The target is a RidA family protein from a Spirochaetota bacterium.

Target sequence: MPIKHYNFDNLPKGGPYSHLVEAHGFLFISGVIPIDITKNVVIHDDIAKATELVLNNIKLIIENAGSTMQNIVKITVYLKDMEYFQQMNEIYKKFFPSNPPSRTCIGVADLPAGAPIEIDAIAIR

Starting nanobody (VHH), numbered sequentially along the chain: EVQLVESGGGLVQTGDSLRLSCAASGSGYTFLTMAWFRQAPGKQRELVARVRFPDNTEYADFAKVRFTISRDTAKQTVYLQMSSLRPEDTAVYYCAVPYAGETYWGQGTQVTVSS

Here is the predicted structure of the unmutated complex.
């Protein structure tokens, strides 16, 4: 099966990556930061809003590729500060009410555009 | 609530270099797009250069070789490095930021290039 690359016009992309790459029934979703498309900014002072934006954008990406959030098998959460962990979790659990995917959550020194959170995902078709 | 402050303009000679700076204000977010425009007396405001997240740059034809746009995301500051300046580069240079469906402009900084 060939490798398929998905890019979506309604999401910002200016770097050398695809929004989503499909191979062998797996969907690899590039890291998503909390972009507010309406305001044309990255949100960084409200971790609950930022988490919701990221997960909604992942949902949009995966659904436009013909899959669902329930087909996610792995999530990696990158936090600029681990003090955000509890607030992030309060929003996160709303997106995965049952059978949540495997997850890694780590603190990092910095993220693009000063983002407080970035999330990537691996899903099946 | 978006405020943009340009600096770095001045009077220079043909062939000189200048670096313009624009500091953007705004709480709790970082702009995805920042740009430089210029307006010479009696002319329309025109794009000079634009940078889009993460590092996509666009230049007007007159700027492609001589000017470089860059930014410091931590400072919310965009720069325009201008080299080999010519008298036709004389203009007020404006910083611009699209935010929430509007374009916000700084007050401008005058660049004057003498023969």
């Amino acid at each position: 099966m060939p490798i398929k690359h998905y890019n979506f016009d309604n999401l910002p992309k200016g770097g050398p990556y695809s929004h989503l790459v499909e191979a062998h029934g797996f969907l690899f979703i590039s890291g998503v930061i909390p972009i507010d498309i309406t305001k044309n900014v990255v949100i960084h002072d409200d971790i609950a809003k930022a988490t919701e934006l990221v997960l909604n954008n992942i949902k949009l990406i995966i659904e436009n590729a013909g899959s669902t959030m329930q087909n996610i098998v792995k999530i990696t959460v990158y936090l600029k500060d681990m003090e955000y962990f509890q607030q992030m979790n309060e929003i996160y659990k709303k997106f995965f009410p049952s059978n949540p995917p495997s997850r890694t959550c780590i603190g990092v020194a910095d993220l693009p555009a000063g983002a407080p959170i970035e999330i990537d995902a691996i899903a099946i078709r | 609530e978006v405020q943009l402050v340009e600096s770095g303009g001045g009077l220079v000679q043909t062939g000189d270099s200048l670096r313009l700076s624009c500091a953007a204000s705004g709480s709790g977010y970082t702009f995805l797009t920042m740009a430089w425009f210029r307006q010479a007396p009696g002319k329309q405001r025109e794009l000079v250069a634009r940078v889009r997240f993460p590092d996509n740059t666009e230049y007007a034809d007159f700027a492609k070789v001589r000017f470089t746009i860059s930014r410091d995301t931590a400072k919310q500051t965009v720069y325009l490095q201008m080299s080999s300046l010519r008298p036709e580069d004389t203009a007020v240079y404006y910083c611009a930021v699209p935010y929430a469906g509007e374009t916000y402009w700084g007050q401008g900084t005058q660049v004057t290039v003498s023969s």

All structures and binding outcomes described here are computed, not measured.

## Mutant 1: L32Y

The binder's Leu32, in CDR1, lies against the target's Asn40 and Val41 and shares a backbone hydrogen bond with Asn40. With tyrosine in its place, predicted binding is essentially unchanged, and the starting design is kept.

Tyr32 retains the backbone bond, reaches the target's Pro12, Ile35 and Ile37, and hydrogen-bonds to the backbone of Lys13. However, it leaves Val41, and the binder's Tyr29 and Phe53 lose touch with the target's Ile43 and Ile33, respectively. The gains and losses may simply cancel.

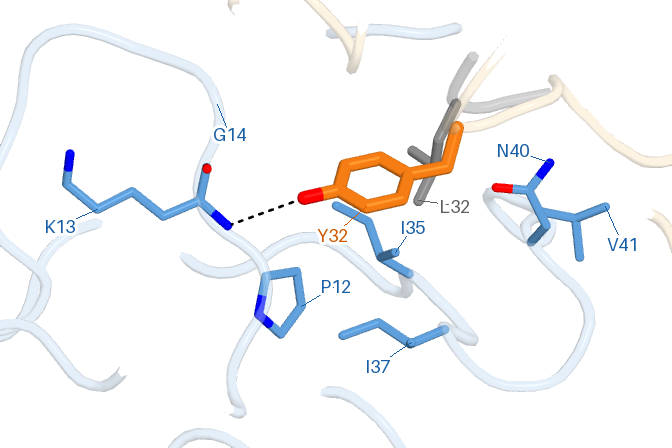
L32Y, with the old side chain in gray, the new one in orange, and target residues including Pro12, Ile35 and Asn40 in blue. Here and below, any dashes link polar atoms that lie close in one sampled model; the text counts only contacts that most of the models share.

## Mutant 2: Y29L/L32Q

In CDR1, Tyr29 rests on the target's Val41 and Ile43 and has a backbone hydrogen bond to His44, while Leu32 covers Asn40 and Val41. This mutant is strongly disfavored by the calculation, which finds no reliable binding arrangement.

Losing an aromatic ring and making a neighbor polar could both weaken the hydrophobic cover over Val41, although their effects cannot be separated.

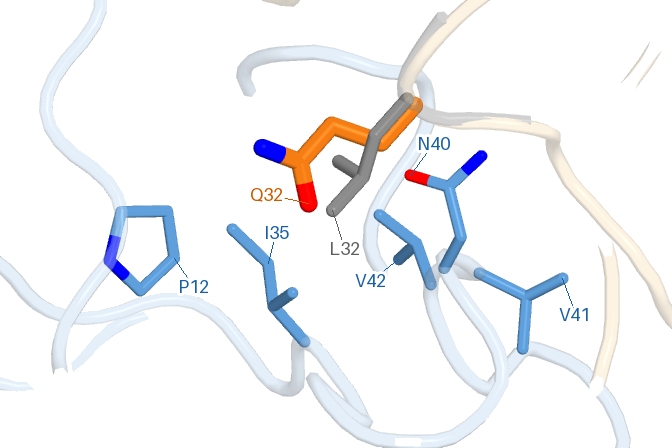
L32Q near the target's Ile35, Asn40 and Val41.

## Mutant 3: P98T

Pro98, in CDR3, only grazes the target's Lys39 and Asn40. The threonine mutant comes out about level in the prediction, so the starting design stays.

Thr98 is just as peripheral. Elsewhere, the binder's Thr33 gains a hydrogen bond to the target's Asn40, and its Gly28 loses one to Asp45, with no evident net benefit.

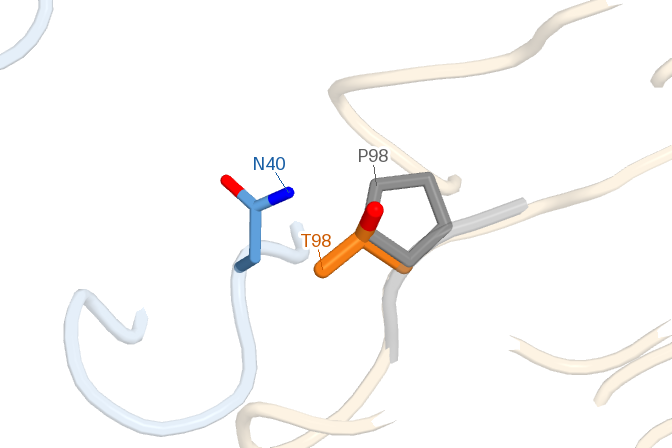
P98T beside the target's Asn40.

## Mutant 4: P98N/A100D

Both positions are in CDR3. Pro98 makes little contact, whereas Ala100 sits against the target's Lys39 and is hydrogen-bonded to it backbone to backbone. The mutant is expected to be a stronger binder and becomes the best design so far.

Asn98 forms a backbone hydrogen bond with the target's Asn40, and Asp100 adds a salt bridge to Lys39 while keeping alanine's contacts. The binder's Phe31 draws away from the target's Val41. A carboxylate suits a neighboring lysine, but this pair alone does not show which substitution matters.

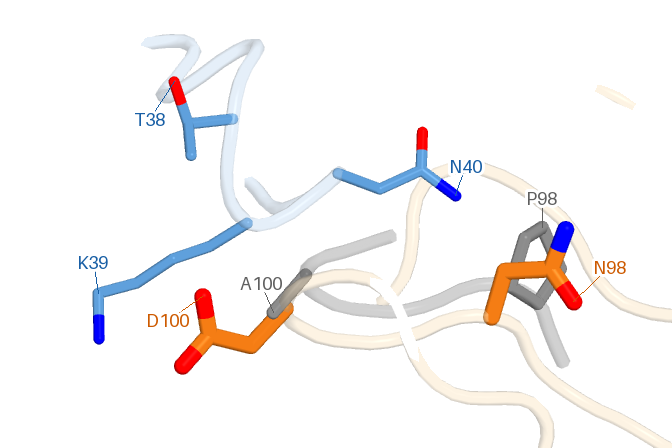
P98N/A100D with the target's Thr38, Lys39 and Asn40.

## Mutant 5: D100A

This substitution restores alanine where Asp100 makes a salt bridge, a backbone bond and side-chain contact with the target's Lys39. Predicted binding hardly moves, and the best design so far retains Asp100.

Ala100 loses only the salt bridge. That charge pair therefore seems to contribute little, perhaps because water competes for both partners.

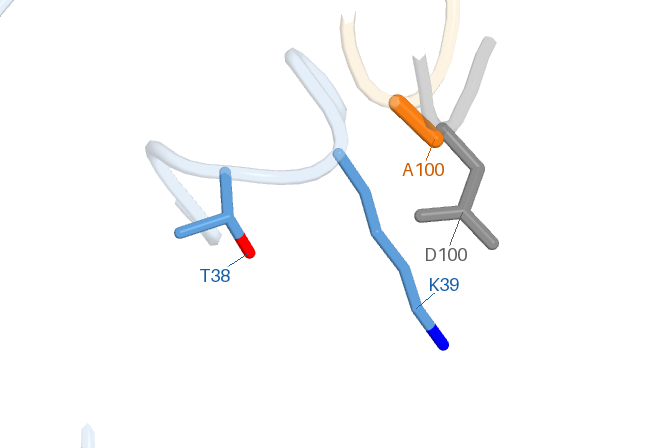
D100A next to the target's Thr38 and Lys39.

## Mutant 6: T30R/L32E

In CDR1, Thr30 pairs its backbone with the target's Val42 and also hydrogen-bonds to His44 and the backbone of Ala113. Leu32 here touches Ile35, Asn40 and Val41. The mutant comes out far behind in the prediction, without a trustworthy bound structure, and is dropped.

Arginine may be too long for threonine's site, and glutamate would bring a charge against hydrophobic side chains. Either could be responsible.

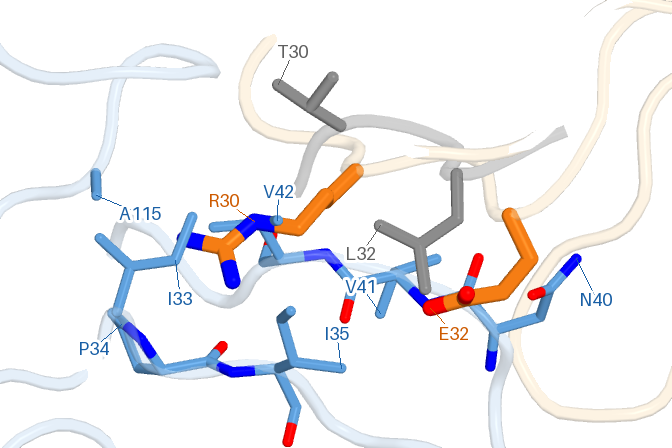
T30R/L32E overlaid on the earlier design's pose, with the target's Ile35, Asn40, Val41 and Val42.

## Mutant 7: G28M/Y99W

Gly28 of CDR1 makes a backbone hydrogen bond with the target's His44, and Tyr99 of CDR3 leans on Lys39 and Val41. The calculation heavily disfavors this pair and cannot place the binder with confidence.

Glycine may permit a backbone shape that methionine resists, or tryptophan may be too bulky beside Lys39. Neither explanation is tested separately.

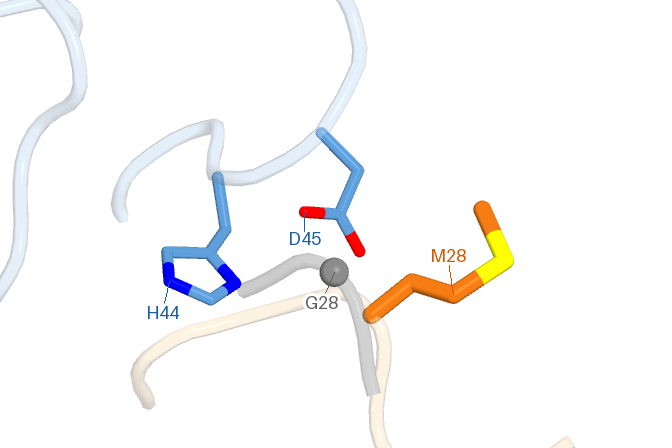
G28M near the target's His44 and Asp45.

## Mutant 8: F31Y/L32G

In CDR1, Phe31 just brushes the target's Asn40 and Val41, while Leu32 contacts both, along with Ile35, and bonds to the Asn40 backbone. This mutant is expected to be a much weaker binder, and its placement on the target is uncertain.

Glycine removes leucine's hydrophobic surface and makes the backbone more flexible, a plausible cause. The added hydroxyl at position 31 could also play a part.

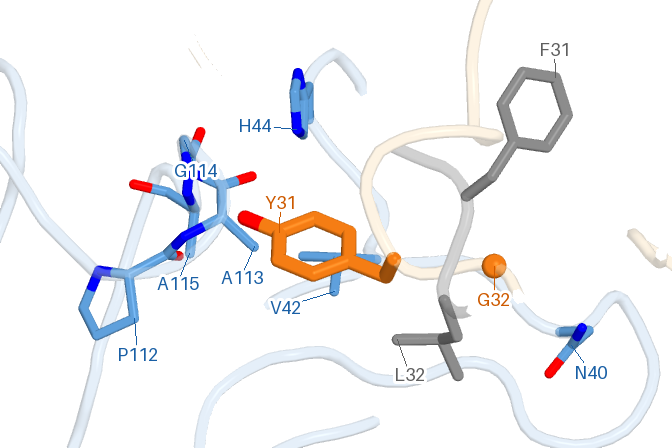
F31Y/L32G superimposed on the earlier design's pose, with the target's Asn40, Val42 and Ala113.

## Mutant 9: T33S/N98S

The binder's Thr33, in CDR1, hydrogen-bonds to the target's Asn40, and Asn98 makes a backbone bond to the same residue. With serine at both positions, predicted binding stays about the same, and the P98N/A100D design remains the best so far.

Ser33 keeps only marginal contact with Asn40, while Ser98 preserves the backbone bond. Neither original side chain appears essential.

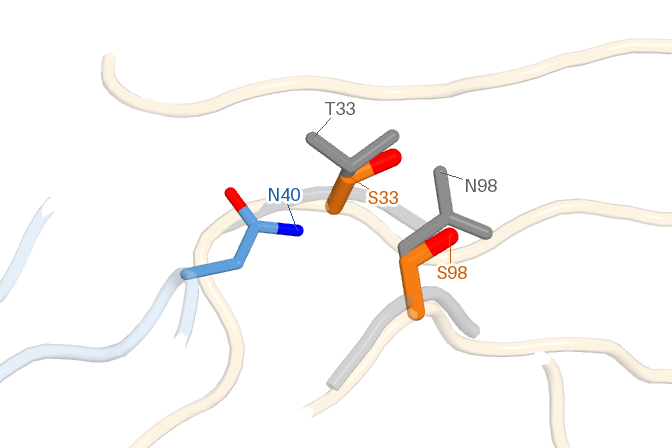
T33S/N98S around the target's Asn40.

## Mutant 10: P54L

Pro54, in CDR2, lies against Gly14 in a loop of the target. The leucine mutant is favored by the calculation and is carried forward.

Leu54 still touches Gly14, but its neighbor Phe53 shifts from the target's Pro112 and Ala113 to Pro12, Lys13 and Ile35. The binder's Thr30 also loses its hydrogen bond to Ala113. Removing proline's constraint may let CDR2 seat the phenylalanine ring on a better hydrophobic patch, so the benefit could be largely indirect.

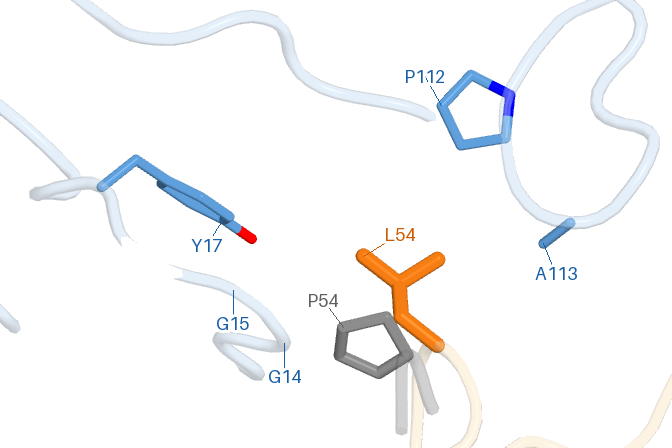
P54L with the target's Gly14, Gly15, Tyr17, Pro112 and Ala113.

## Mutant 11: Y29W/D100A

Tyr29 spans the target's Val41 and Ile43, and Asp100 holds Lys39 through a backbone bond and side-chain contact, now without a salt bridge. Predicted binding is reduced, so neither substitution is kept.

Trp29 touches Val41 but not Ile43. Ala100 preserves the Lys39 contacts, and the binder's Leu54 picks up the target's Tyr17. The lost Ile43 contact may explain the decline, though the two substitutions are not separated here.

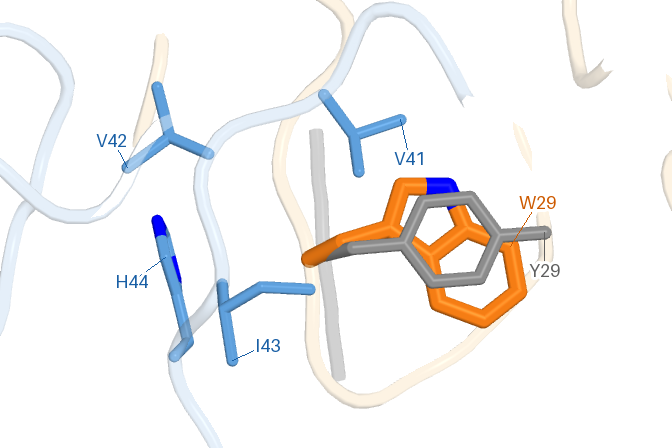
Y29W beside the target's strand at Val41, Val42 and Ile43.

## Mutant 12: Y29I

Only Tyr29 changes, again from its place on the target's Val41 and Ile43. The mutant scores far below the best design so far, and no dependable complex emerges.

This single substitution shows that hydrophobicity alone does not satisfy the model at position 29. Isoleucine is shorter and branches close to the backbone, so it probably cannot cover the strand as a flat ring does.

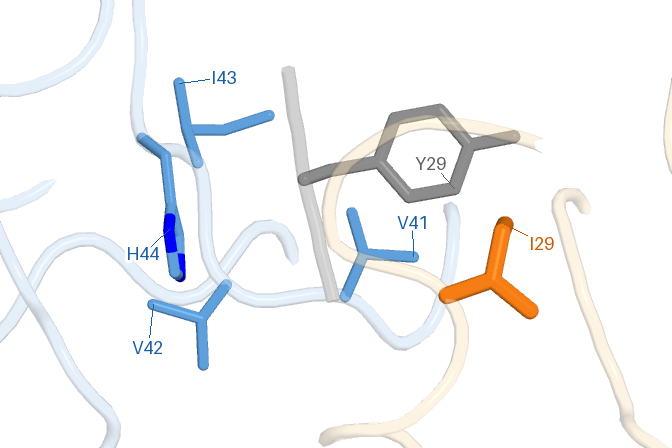
Y29I laid over the earlier design's pose, with the target's Val41 through His44.

## Mutant 13: Y29V/Y99K

Both tyrosines touch the target's Val41, with Tyr29 also reaching Ile43 and Tyr99 reaching Lys39. Predicted binding is sharply reduced, and the binder's position is left unresolved.

Valine shares the likely shortcomings of isoleucine at position 29, which might be enough to explain the result. Lys99 would additionally remove a ring and put a positive charge near the target's Lys39.

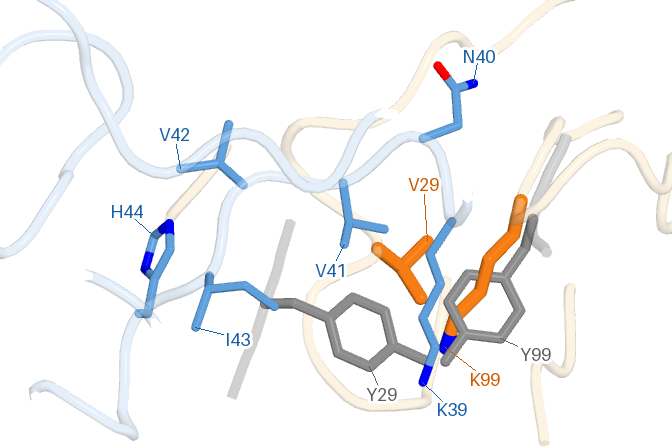
Y29V/Y99K overlaid on the earlier design's pose, with the target's Lys39, Val41 and Ile43.

## Mutant 14: R52K/N98P

Arg52, in CDR2, has no persistent contact with the target, while Asn98 makes its backbone bond to the target's Asn40. The mutant comes out ahead in the prediction and becomes the best design so far, retaining Leu54 and Asp100.

Lys52 also lacks a lasting contact, and the restored Pro98 only skims Lys39 and Asn40, so the contacts do not explain the gain. An effect on loop shape is possible, but neither substitution can be credited individually.

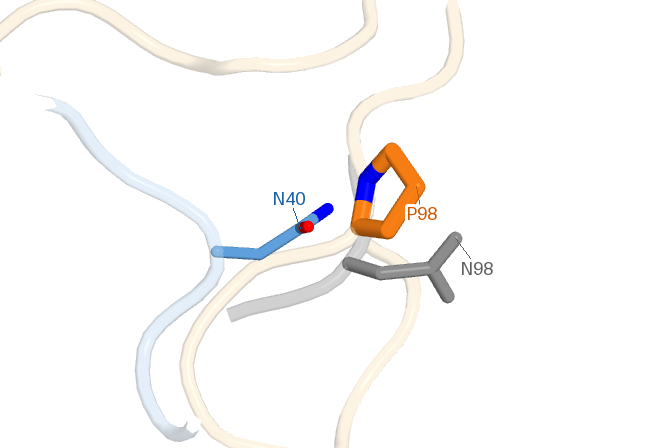
N98P beside the target's Asn40.

## Mutant 15: Y29W/D100A

This pair returns on the updated design, where Tyr29 rests only on the target's Val41 and Asp100 still contacts Lys39 and its backbone. This time predicted binding is about unchanged, and the best design so far stands.

Trp29 and Ala100 reproduce those contacts, and the binder's Thr30 gains a backbone bond to the target's His44. Tryptophan may cost less than in mutant 11 because there is no Ile43 contact left to lose.

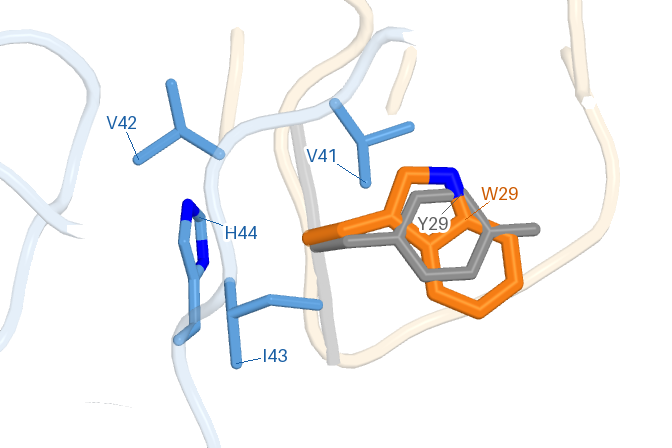
Y29W with the target's Val41 through His44.

## Mutant 16: Y29W

Tyr29, on the target's Val41, now becomes tryptophan with Asp100 left in place. The calculation has no clear preference, so tyrosine stays.

Trp29 keeps the Val41 contact, and the binder's Pro98 gains a backbone bond to the target's Asn40. Either ring seems adequate in this setting, and the similar result for mutant 15 again suggests that the charge at position 100 matters little.

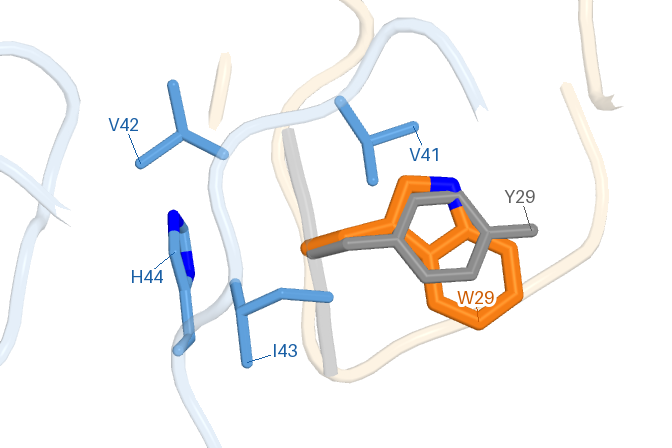
The single substitution Y29W near the target's Val41 and Ile43.

## Mutant 17: G28D/Y99V

Gly28 makes backbone hydrogen bonds with the target's His44 and Asp45, and Tyr99 lies against Lys39 and Val41. The mutant is strongly disfavored by the calculation, yields no credible binding geometry and is not kept.

Asp28 could strain the loop or repel the target's Asp45, while Val99 offers much less surface than tyrosine. As in mutant 7, the two positions cannot be told apart.

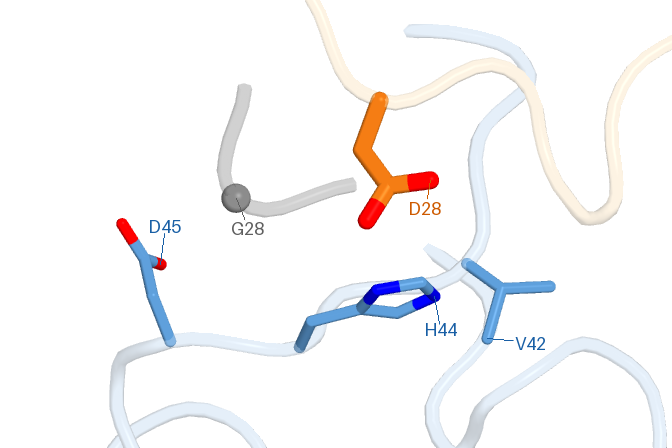
G28D superimposed on the earlier design's pose, with the target's Val42, His44 and Asp45.

## The best design and what the target wants

The best design overall is mutant 14, which differs from the start by R52K/P54L/A100D. It is predicted to be a much stronger binder than the starting nanobody, and its interface is modelled with confidence.

Final sequence: EVQLVESGGGLVQTGDSLRLSCAASGSGYTFLTMAWFRQAPGKQRELVARVKFLDNTEYADFAKVRFTISRDTAKQTVYLQMSSLRPEDTAVYYCAVPYDGETYWGQGTQVTVSS

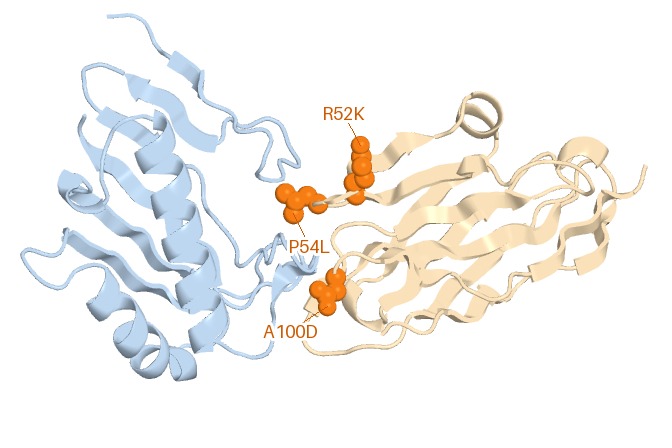
The whole final complex, with the target in pale blue, the binder in pale orange, and side chains that differ from the start as orange spheres.

The predictions favor a binder that follows the target's backbone from Lys39 to Asp45. The binder's Gly28 pairs with His44 and Asp45, Thr30 with Val42, Leu32 with Asn40, and Asp100 with Lys39. Thr30 adds hydrogen bonds to the target's His44 and Ala113.

The target's Val41 is covered by the binder's Tyr29, Leu32 and Tyr99. The clearest preference is for an aromatic ring at position 29, with tyrosine the safer choice and tryptophan tolerated in the final design. Position 32 accepts leucine or, in the starting design, tyrosine.

In CDR2, the calculation favors leucine over proline at position 54. Leu54 and Asn56 meet the target's Gly14, while Phe53 lies on Pro12, Lys13, Gly14, Ile33 and Ile35. Lys52 and Pro98 are favored together for reasons that remain unclear. Position 98 otherwise tolerates several small residues, and position 100 takes alanine or aspartate.

The predictions argue against aliphatic side chains at position 29. They also disfavor every mutant that replaces Gly28, Thr30 or Tyr99, or puts glutamine, glutamate or glycine at position 32, though all of those warnings come from paired substitutions. Overall, preserving the backbone pairing and the hydrophobic cover over the target's Val41 appears to matter more than adding polar contacts at the edge.